Target, a chagasin domain-containing protein (proteinase inhibitor I42) from Actinomycetes: MKVRLLATVAALILSTVLGCHFESRNPPSTKTLQVPMNDVLTQSDISQNITLAVGNTLVVQLGSNYTTPYRWTPDAKIGDSAIVKQTSHEFVPPTSDALGAPGTEVWTFAALKPGSTTITTSYSSFVDKNAKPACTYTLSVTVR

Starting design, a 63-residue minibinder: QKFSPEEKKKPMEKLKPILKKQGRRLDYEMVDKVFDFLARQGFSADAALELFIYNIKYVDQRQ

A model of the two together, with the target as the first chain:
């Protein structure tokens, strides 16, 4: 009688732990990538990669100098929007008030479902619409 | 592609008094890199100066 009760309790505890394990995924986390202004000003192509878990927030920080006629395209191009989606874009001004000091354009994305996709944005002139992008940023994203 | 030091001298000398009148400083290192960037994009030194003057006006409005 006691041995059977102990075995039953252990099986229930084990089932509860396994059920909680499947329901209790990794806590949501924020992952951050950044590209400094000097790289934006000197490179025509910048590539990064990252692995996320479903439910993660991704923050991408790209150097951006609003004293120039160049801006990153605010709505990033996402290869498969079922895998990740853009949730925000903003400009963070420099802390210095000196002319020419760079700021940062900041995107946030949500990881929605497992898979692999790309996120692309380009540093382009808003005064010469026929100009090629000065810099293209491409991020390879894997969501697990 | 870069502007020569001579090509940058005149634009930089024109920017300084504008900023001094506004009580502002110039980030010389970053502005120098931005001029070189604009040269690579095909802007003349005079066109790059005009872009900085334009953006001074709009940056002040965003303060």
């Amino acid at each position: 009688m006691k041995v059977r009760l102990l075995a039953t309790v252990a099986a229930l505890i084990l089932s509860t732990v396994l059920g909680c394990h499947f329901e209790s995924r990794n806590p949501p986390s924020t992952k951050t990538l950044q590209v400094p202004m000097n790289d934006v000003l000197t490179q025509s192509d910048i590539s990064q990669n990252i692995t996320l878990a479903v439910g993660n927030t991704l923050v991408v920080q790209l150097g951006s100098n609003y004293t120039t006629p160049y801006r990153w395209t605010p709505d990033a191009k996402i290869g498969d929007s079922a895998i990740v989606k853009q949730t925000s874009h903003e400009f963070v001004p420099p802390t210095s008030d000196a002319l020419g000091a760079p700021g940062t354009e900041v995107w946030t994305f949500a990881a929605l479902k497992p898979g692999s996709t790309t996120i692309t944005t380009s540093y382009s002139s808003f005064v010469d619409k026929n100009a090629k992008p000065a810099c293209t940023y491409t991020l390879s994203v894997t969501v697990r | 592609q870069k502007f020569s030091p001579e090509e940058k001298k005149k634009p930089m000398e024109k920017l300084k008094p504008i900023l001094k009148k506004q009580g502002r400083r110039l980030d010389y290192e970053m502005v120098d890199k931005v001029f070189d960037f604009l040269a690579r994009q095909g802007f003349s030194a005079d066109a790059a100066l005009e872009l900085f003057i334009y953006n001074i006006k709009y940056v002040d409005q965003r303060q």

The site combines a nonpolar patch around the target's Leu41, Tyr70, Tyr123 and Ala134 with loops spanning Asn65 to Pro69 and Ser96 to Pro102. The binder's second helix covers the patch, its third helix lies along the target's Thr67 and Pro69, and the loop after its first helix runs beside the target's Leu99. All structures and effects here are computed, by comparing predicted interfaces, and none is measured. Each trial mutates the baseline, the best design up to that point.

Trial 1 changes phenylalanine 37 to arginine in the second helix and asparagine 55 to histidine in the third, and the design is predicted to bind far worse. Phe37 normally fills the patch, while Asn55 hydrogen bonds to the backbone of the target's Thr67. The mutant has no reliable docked structure. Placing a charge in the nonpolar patch is a plausible cause, but the two effects cannot be separated.

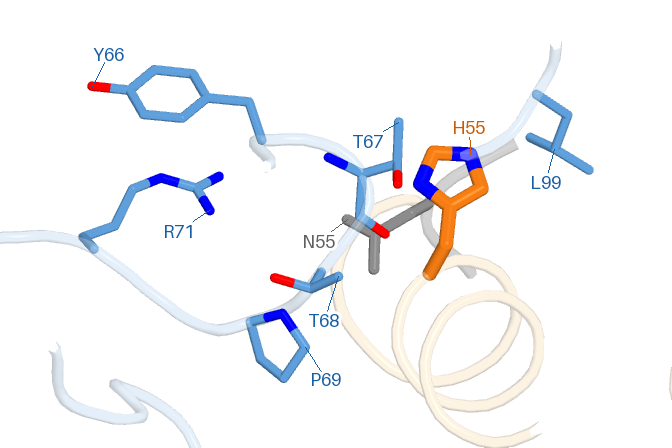
Asparagine 55 (old side chain, gray) to histidine (new, orange), with target residues including Thr67, Thr68 and Pro69 in blue. Only one of the repeated predictions is pictured each time, with dashes for its possible hydrogen bonds; the text counts only contacts that most of the models share.

Trial 2 takes phenylalanine 37 to methionine and asparagine 55 to glutamine, with little change in computed binding. Methionine, long and nonpolar, reaches the same patch residues as the ring. Gln55 gives up the hydrogen bond but lies along the target's Thr67, Thr68 and Pro69, and the binder's Gln41 gains a hydrogen bond to the target's Tyr70. The baseline stays.

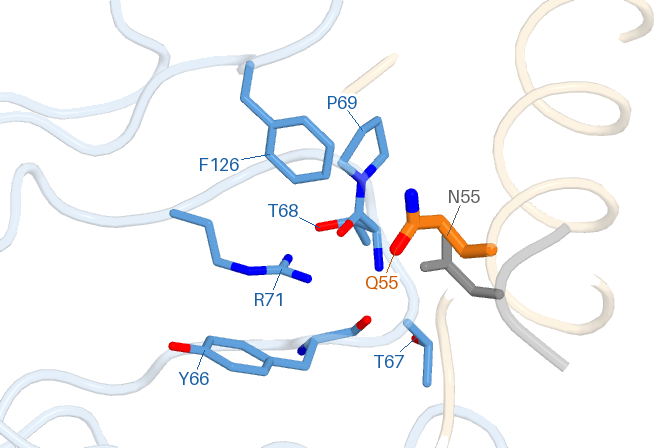
Asparagine 55 to glutamine, beside the target's Thr67, Thr68 and Pro69.

In trial 3, lysine 33 to asparagine in the second helix is predicted to leave binding about level. Asparagine rests less against the target's Asn38 but still hydrogen bonds to it, suggesting that a positive charge is unnecessary here. The mutation is not adopted.

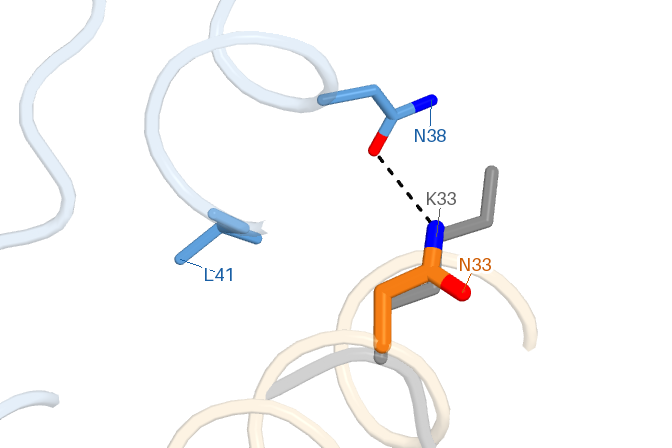
Lysine 33 to asparagine, near the target's Asn38 and Leu41.

Trial 4 pairs methionine 30 to proline in the second helix with phenylalanine 52 to tyrosine in the third, and computed binding goes down sharply. In the baseline, Met30 touches the target's Met37, Gly100 and Pro102, and Phe52 meets its Thr67. The mutant cannot be placed with confidence. Proline may distort the helix and cannot match methionine's reach, though tyrosine's added hydroxyl could also contribute.

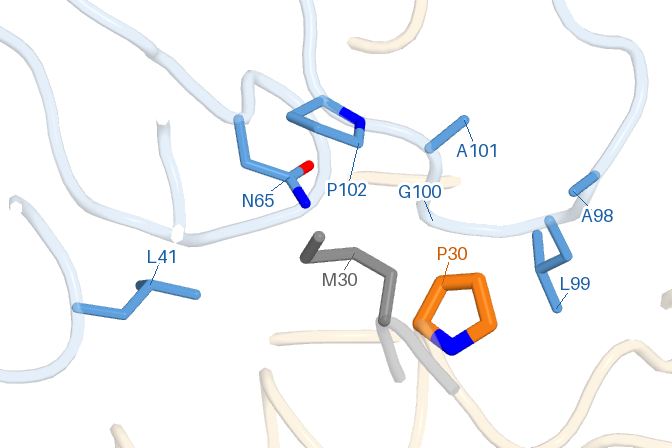
Methionine 30 to proline, with the target's Leu41 and Ala98 to Pro102.

Trial 5, phenylalanine 37 to valine, is predicted to impair binding severely. No dependable complex emerges, and this time a single mutation is responsible. Valine is nonpolar but short, branched near the backbone and less suited to a helix. Given that methionine is tolerated, the position probably needs enough nonpolar length to reach the target's Leu41, Tyr70, Tyr123 and Ala134.

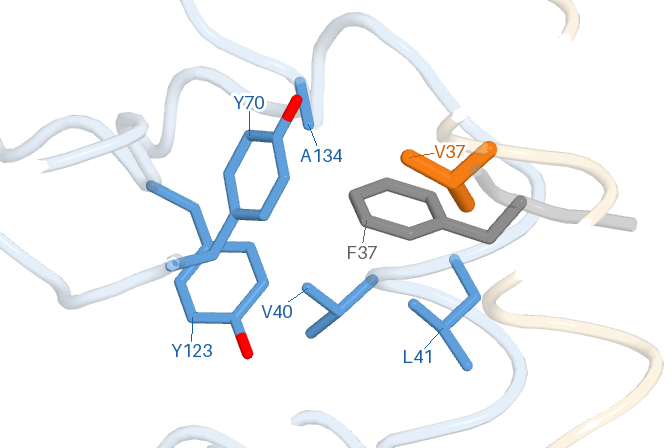
Phenylalanine 37 to valine, facing the target's Leu41, Tyr70, Tyr123 and Ala134.

With leucine 26 to glutamine in the loop and phenylalanine 52 to isoleucine, the design in trial 6 is expected to be a weaker binder. Leu26 sits against the target's Leu99, whereas Gln26 only grazes Ala98 and Leu99. Ile52 likewise only brushes the target's Thr67. Both substitutions loosen nonpolar packing, and either could account for the decline.

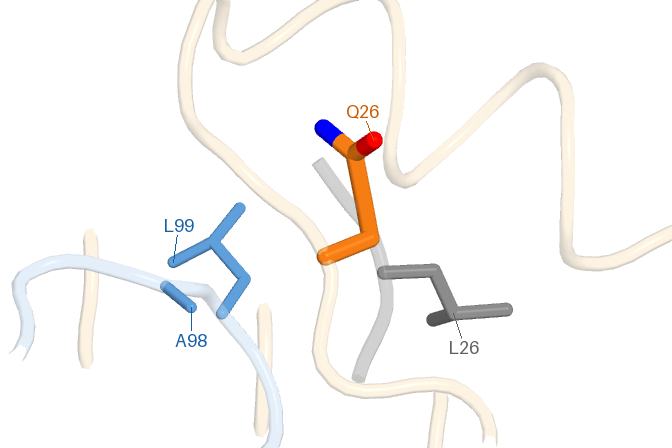
Leucine 26 to glutamine, next to the target's Ala98 and Leu99.

Trial 7 changes arginine 24 to histidine in the same loop, and computed binding holds roughly steady. Arginine's hydrogen bond to the backbone of the target's Asp97 gives way to a histidine contact with Leu99. The binder's Arg25 also forms a salt bridge with Asp97, which may compensate. The baseline keeps arginine.

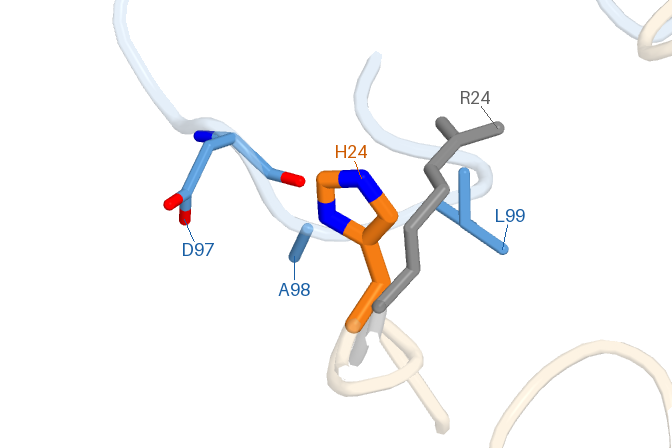
Arginine 24 to histidine, alongside the target's Asp97, Ala98 and Leu99.

In trial 8, isoleucine 56 to valine in the third helix is predicted to improve binding. Valine keeps the contact with the target's Leu99 and adds Thr67. The binder's Leu38 now reaches the target's Pro69, and its Phe52 reaches Gly100, so the smaller side chain may let the helices settle closer. This design becomes the baseline.

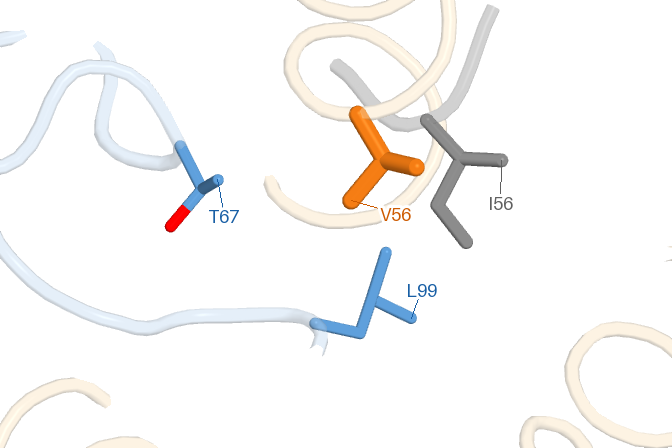
Isoleucine 56 to valine, with the target's Thr67 and Leu99.

Trial 9, leucine 26 to serine, is predicted to bind much more weakly. Small, polar serine makes no lasting contact where leucine meets the target's Leu99. The binder's Arg25, Asp27 and Leu38 also lose touch with the target's Ala98, Ala101 and Tyr70, respectively. Like the glutamine variant, this suggests that a sizeable nonpolar side chain holds the loop in place.

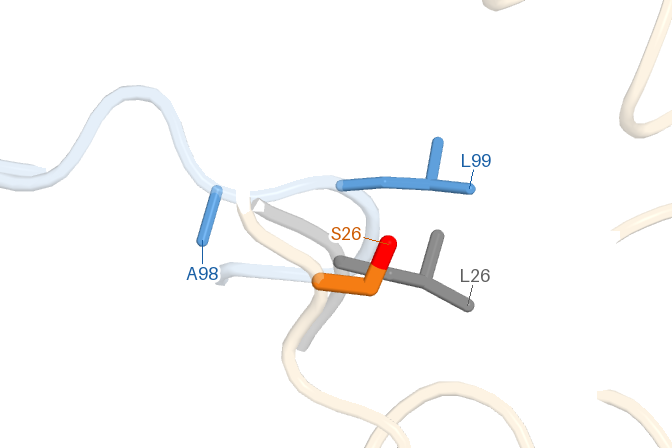
Leucine 26 to serine, near the target's Ala98 and Leu99.

When trial 10 changes leucine 38 to isoleucine in the second helix, computed binding goes down. Both side chains touch the target's Pro69 and Tyr70, but the binder's Val56 loses the target's Thr67 and its Arg25 loses Ala98. Moving the branch closer to the backbone may shift how the binder sits.

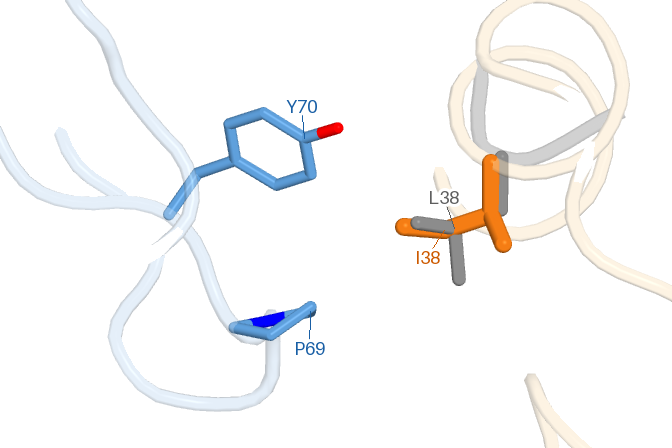
Leucine 38 to isoleucine, against the target's Pro69 and Tyr70.

Trial 11 takes arginine 24 to glutamine and is predicted to bind worse. Glutamine retains the contact arginine now has with the target's Leu99, but not the hydrogen bond to Asp97, and the binder's Phe52 slips off Leu99. Histidine also lacks that bond without a penalty, so the difference may be that no replacement salt bridge appears here.

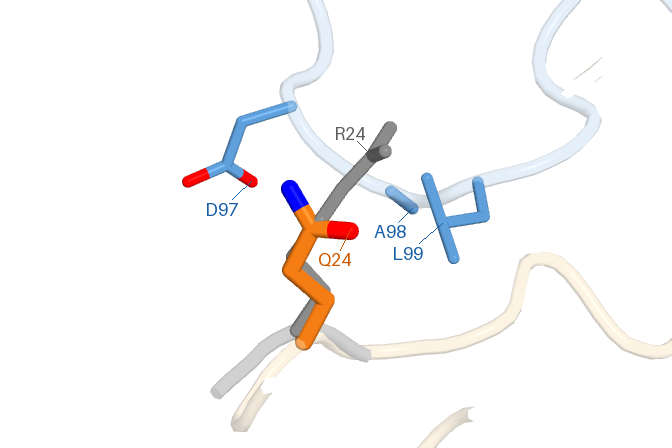
Arginine 24 to glutamine, beside the target's Asp97, Ala98 and Leu99.

Trial 12 changes methionine 12 to phenylalanine and leucine 19 to alanine, both in the first helix, and the result is expected to be a stronger binder. Neither residue at position 12 makes steady contact with the target, and Ala19 still touches its Leu99. The new contacts arise elsewhere, between the binder's Phe43 and the target's Tyr70 and Val127. Repacking within the binder could explain this, but neither mutation can be credited alone. Both enter the baseline.

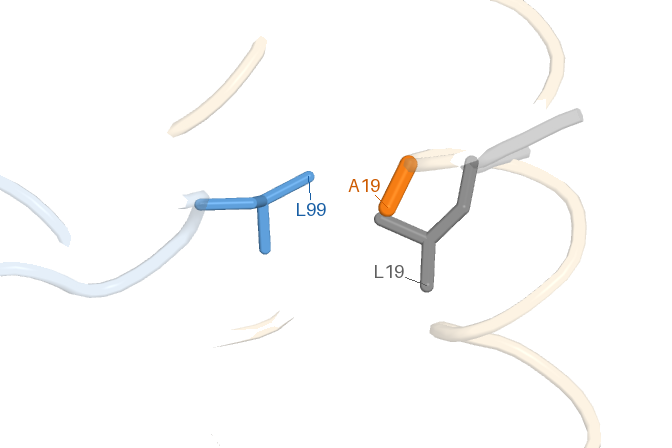
Leucine 19 to alanine, next to the target's Leu99.

In trial 13, leucine 38 to phenylalanine, with valine 59 to isoleucine in the third helix, is predicted to impair binding. Phe38 adds the target's Thr68 to Pro69 and Tyr70, while position 59 moves from the target's Tyr66 to Phe126. Despite some further gains, the binder's Gln41 loses the target's Tyr70, and its Phe43 and Leu51 lose Val127. The extra bulk may push these neighbours away.

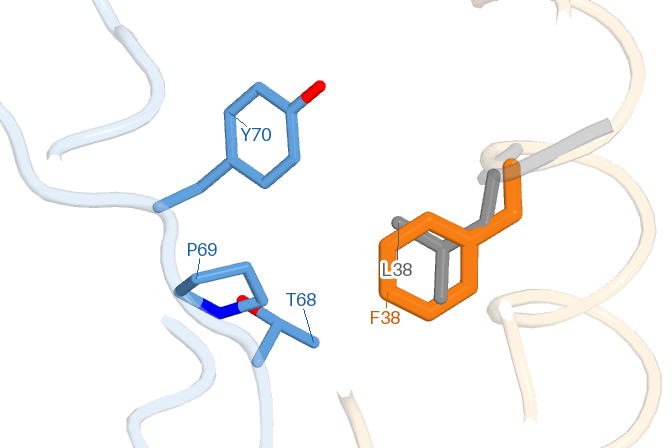
Leucine 38 to phenylalanine, with the target's Thr68, Pro69 and Tyr70.

Trial 14 changes tyrosine 28 to proline at the start of the second helix, and computed binding falls steeply. Neither side chain has a steady target contact. However, the binder's Asp27 loses its backbone hydrogen bond to the target's Leu99, Met30 loses the target's Met37, and Leu51 loses Pro69. Proline's rigidity, or the missing aromatic ring, probably alters the structure supporting these contacts.

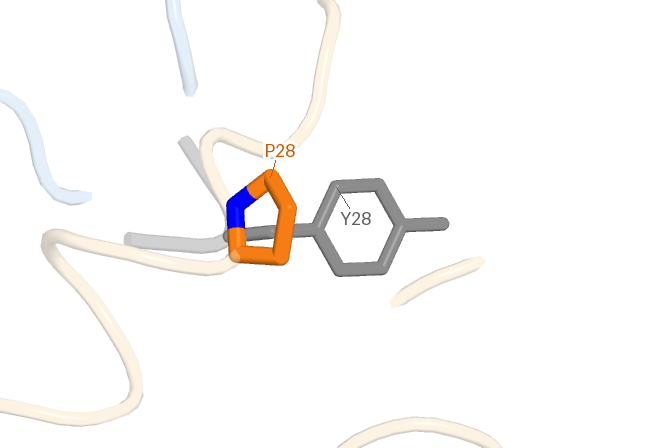
Tyrosine 28 to proline, with no target residue close enough to be drawn.

Trial 15 combines glutamate 13 to aspartate in the first helix with aspartate 60 to leucine in the third, and computed binding is essentially unchanged. Position 13 stays clear of the target. Leu60 reaches the target's Leu99, which aspartate does not, but the binder's Phe52 loses that same partner, perhaps cancelling the gain. Neither mutation is kept.

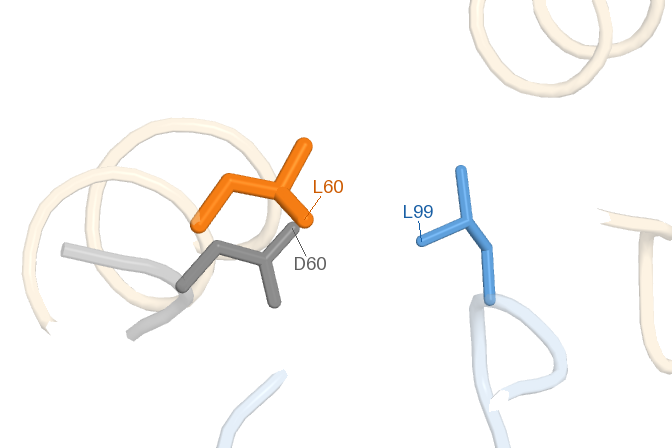
Aspartate 60 to leucine, near the target's Leu99.

With arginine 24 to tryptophan and valine 59 to glycine, trial 16 is expected to give a much weaker binder. Trp24 touches the target's Leu99 but drops the hydrogen bond to Asp97. Gly59 only skims the target's Tyr66, where valine is well seated, and Arg71. The binder's Ala19, Met30 and Gln41 also lose contacts. Its Arg25 again forms a salt bridge with Asp97, but this appears insufficient against a bulky ring in the loop, a helix-loosening glycine, or both.

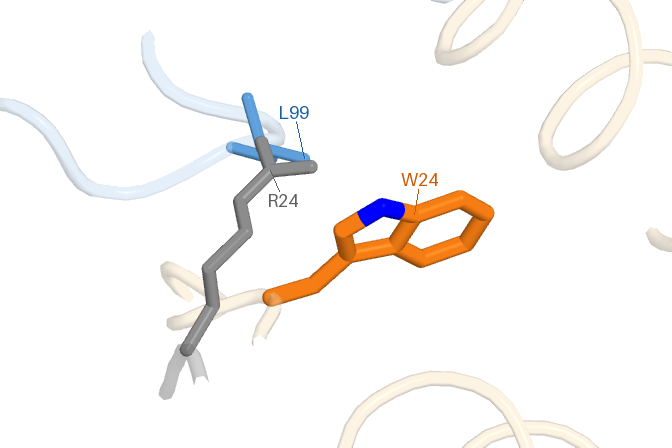
Arginine 24 to tryptophan near the target's Leu99, with the old binder laid onto the new pose.

Trial 17 returns valine 56 to isoleucine and is predicted to bind about as well as the baseline. Isoleucine keeps the target's Leu99 but loses Thr67, and the binder's Gln41 loses the target's Ala134. These losses carry no clear penalty, so valine's earlier advantage may depend on the surrounding sequence. Valine stays.

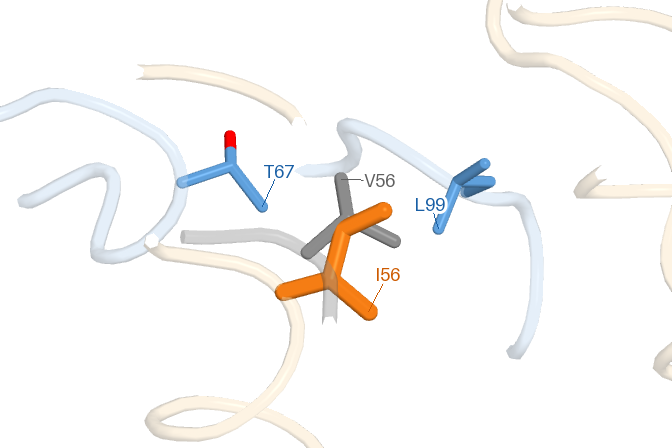
Valine 56 to isoleucine, with the target's Thr67 and Leu99.

In trial 18, aspartate 36 to asparagine in the second helix and asparagine 55 to phenylalanine are together predicted to make the design bind more weakly. Position 36 has no steady target contact either way. Phe55 spreads beyond the target's Thr67 to Thr68, Pro69 and Phe126, but the binder's Val34 and Leu38 lose Thr68 and Pro69, and its Asp27 loses the backbone bond to Leu99. The ring may displace existing contacts, although the lost charge at 36 could also matter.

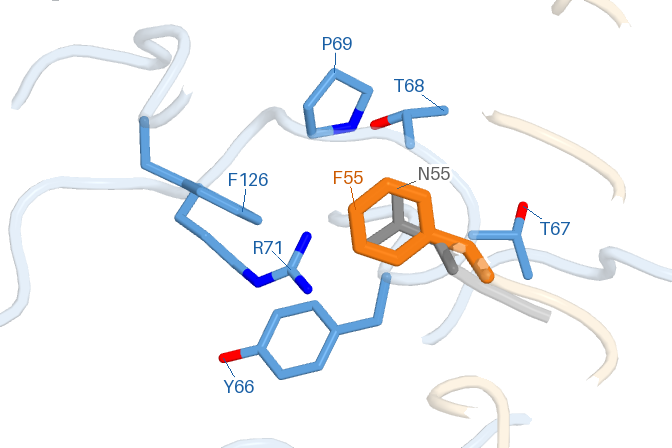
Asparagine 55 to phenylalanine, among the target's Thr67, Thr68, Pro69 and Phe126.

The best design is that of trial 12, carrying methionine 12 to phenylalanine, leucine 19 to alanine and isoleucine 56 to valine. Its interface is modelled with confidence, and it is predicted to bind far better than the starting design.

Final design: QKFSPEEKKKPFEKLKPIAKKQGRRLDYEMVDKVFDFLARQGFSADAALELFIYNVKYVDQRQ

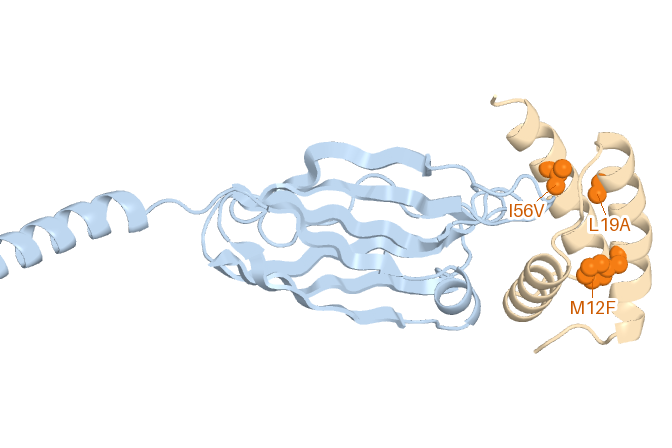
The final complex, with the target in pale blue, the binder in pale orange and the side chains that differ from the start as orange spheres.

For this target, the predictions favor a long nonpolar side chain at binder position 37, phenylalanine or possibly methionine, to fill the patch around Leu41 and Tyr70. They favor leucine at 26 against the target's Leu99, with binder residues 25 and 27 bonding to its backbone, and leucine at 38 against Pro69 and Tyr70. Arginine suits position 24, with histidine tolerated, and either lysine or asparagine at 33 can partner the target's Asn38. The favored design also keeps Met30 and Phe52, pairs Phe12 with Ala19, and presents modestly sized side chains at 55, 56 and 59 along the target's Tyr66, Thr67 and Leu99.

The predictions argue against valine at 37, small or polar residues at 26, isoleucine at 38, glutamine at 24 and proline at 28. Less certainly, because these mutations come in pairs, they disfavor a charge at 37, proline at 30, glycine at 59 and large rings at 24, 38 or 55. Added contacts at one position are not expected to help when they cost others across the interface.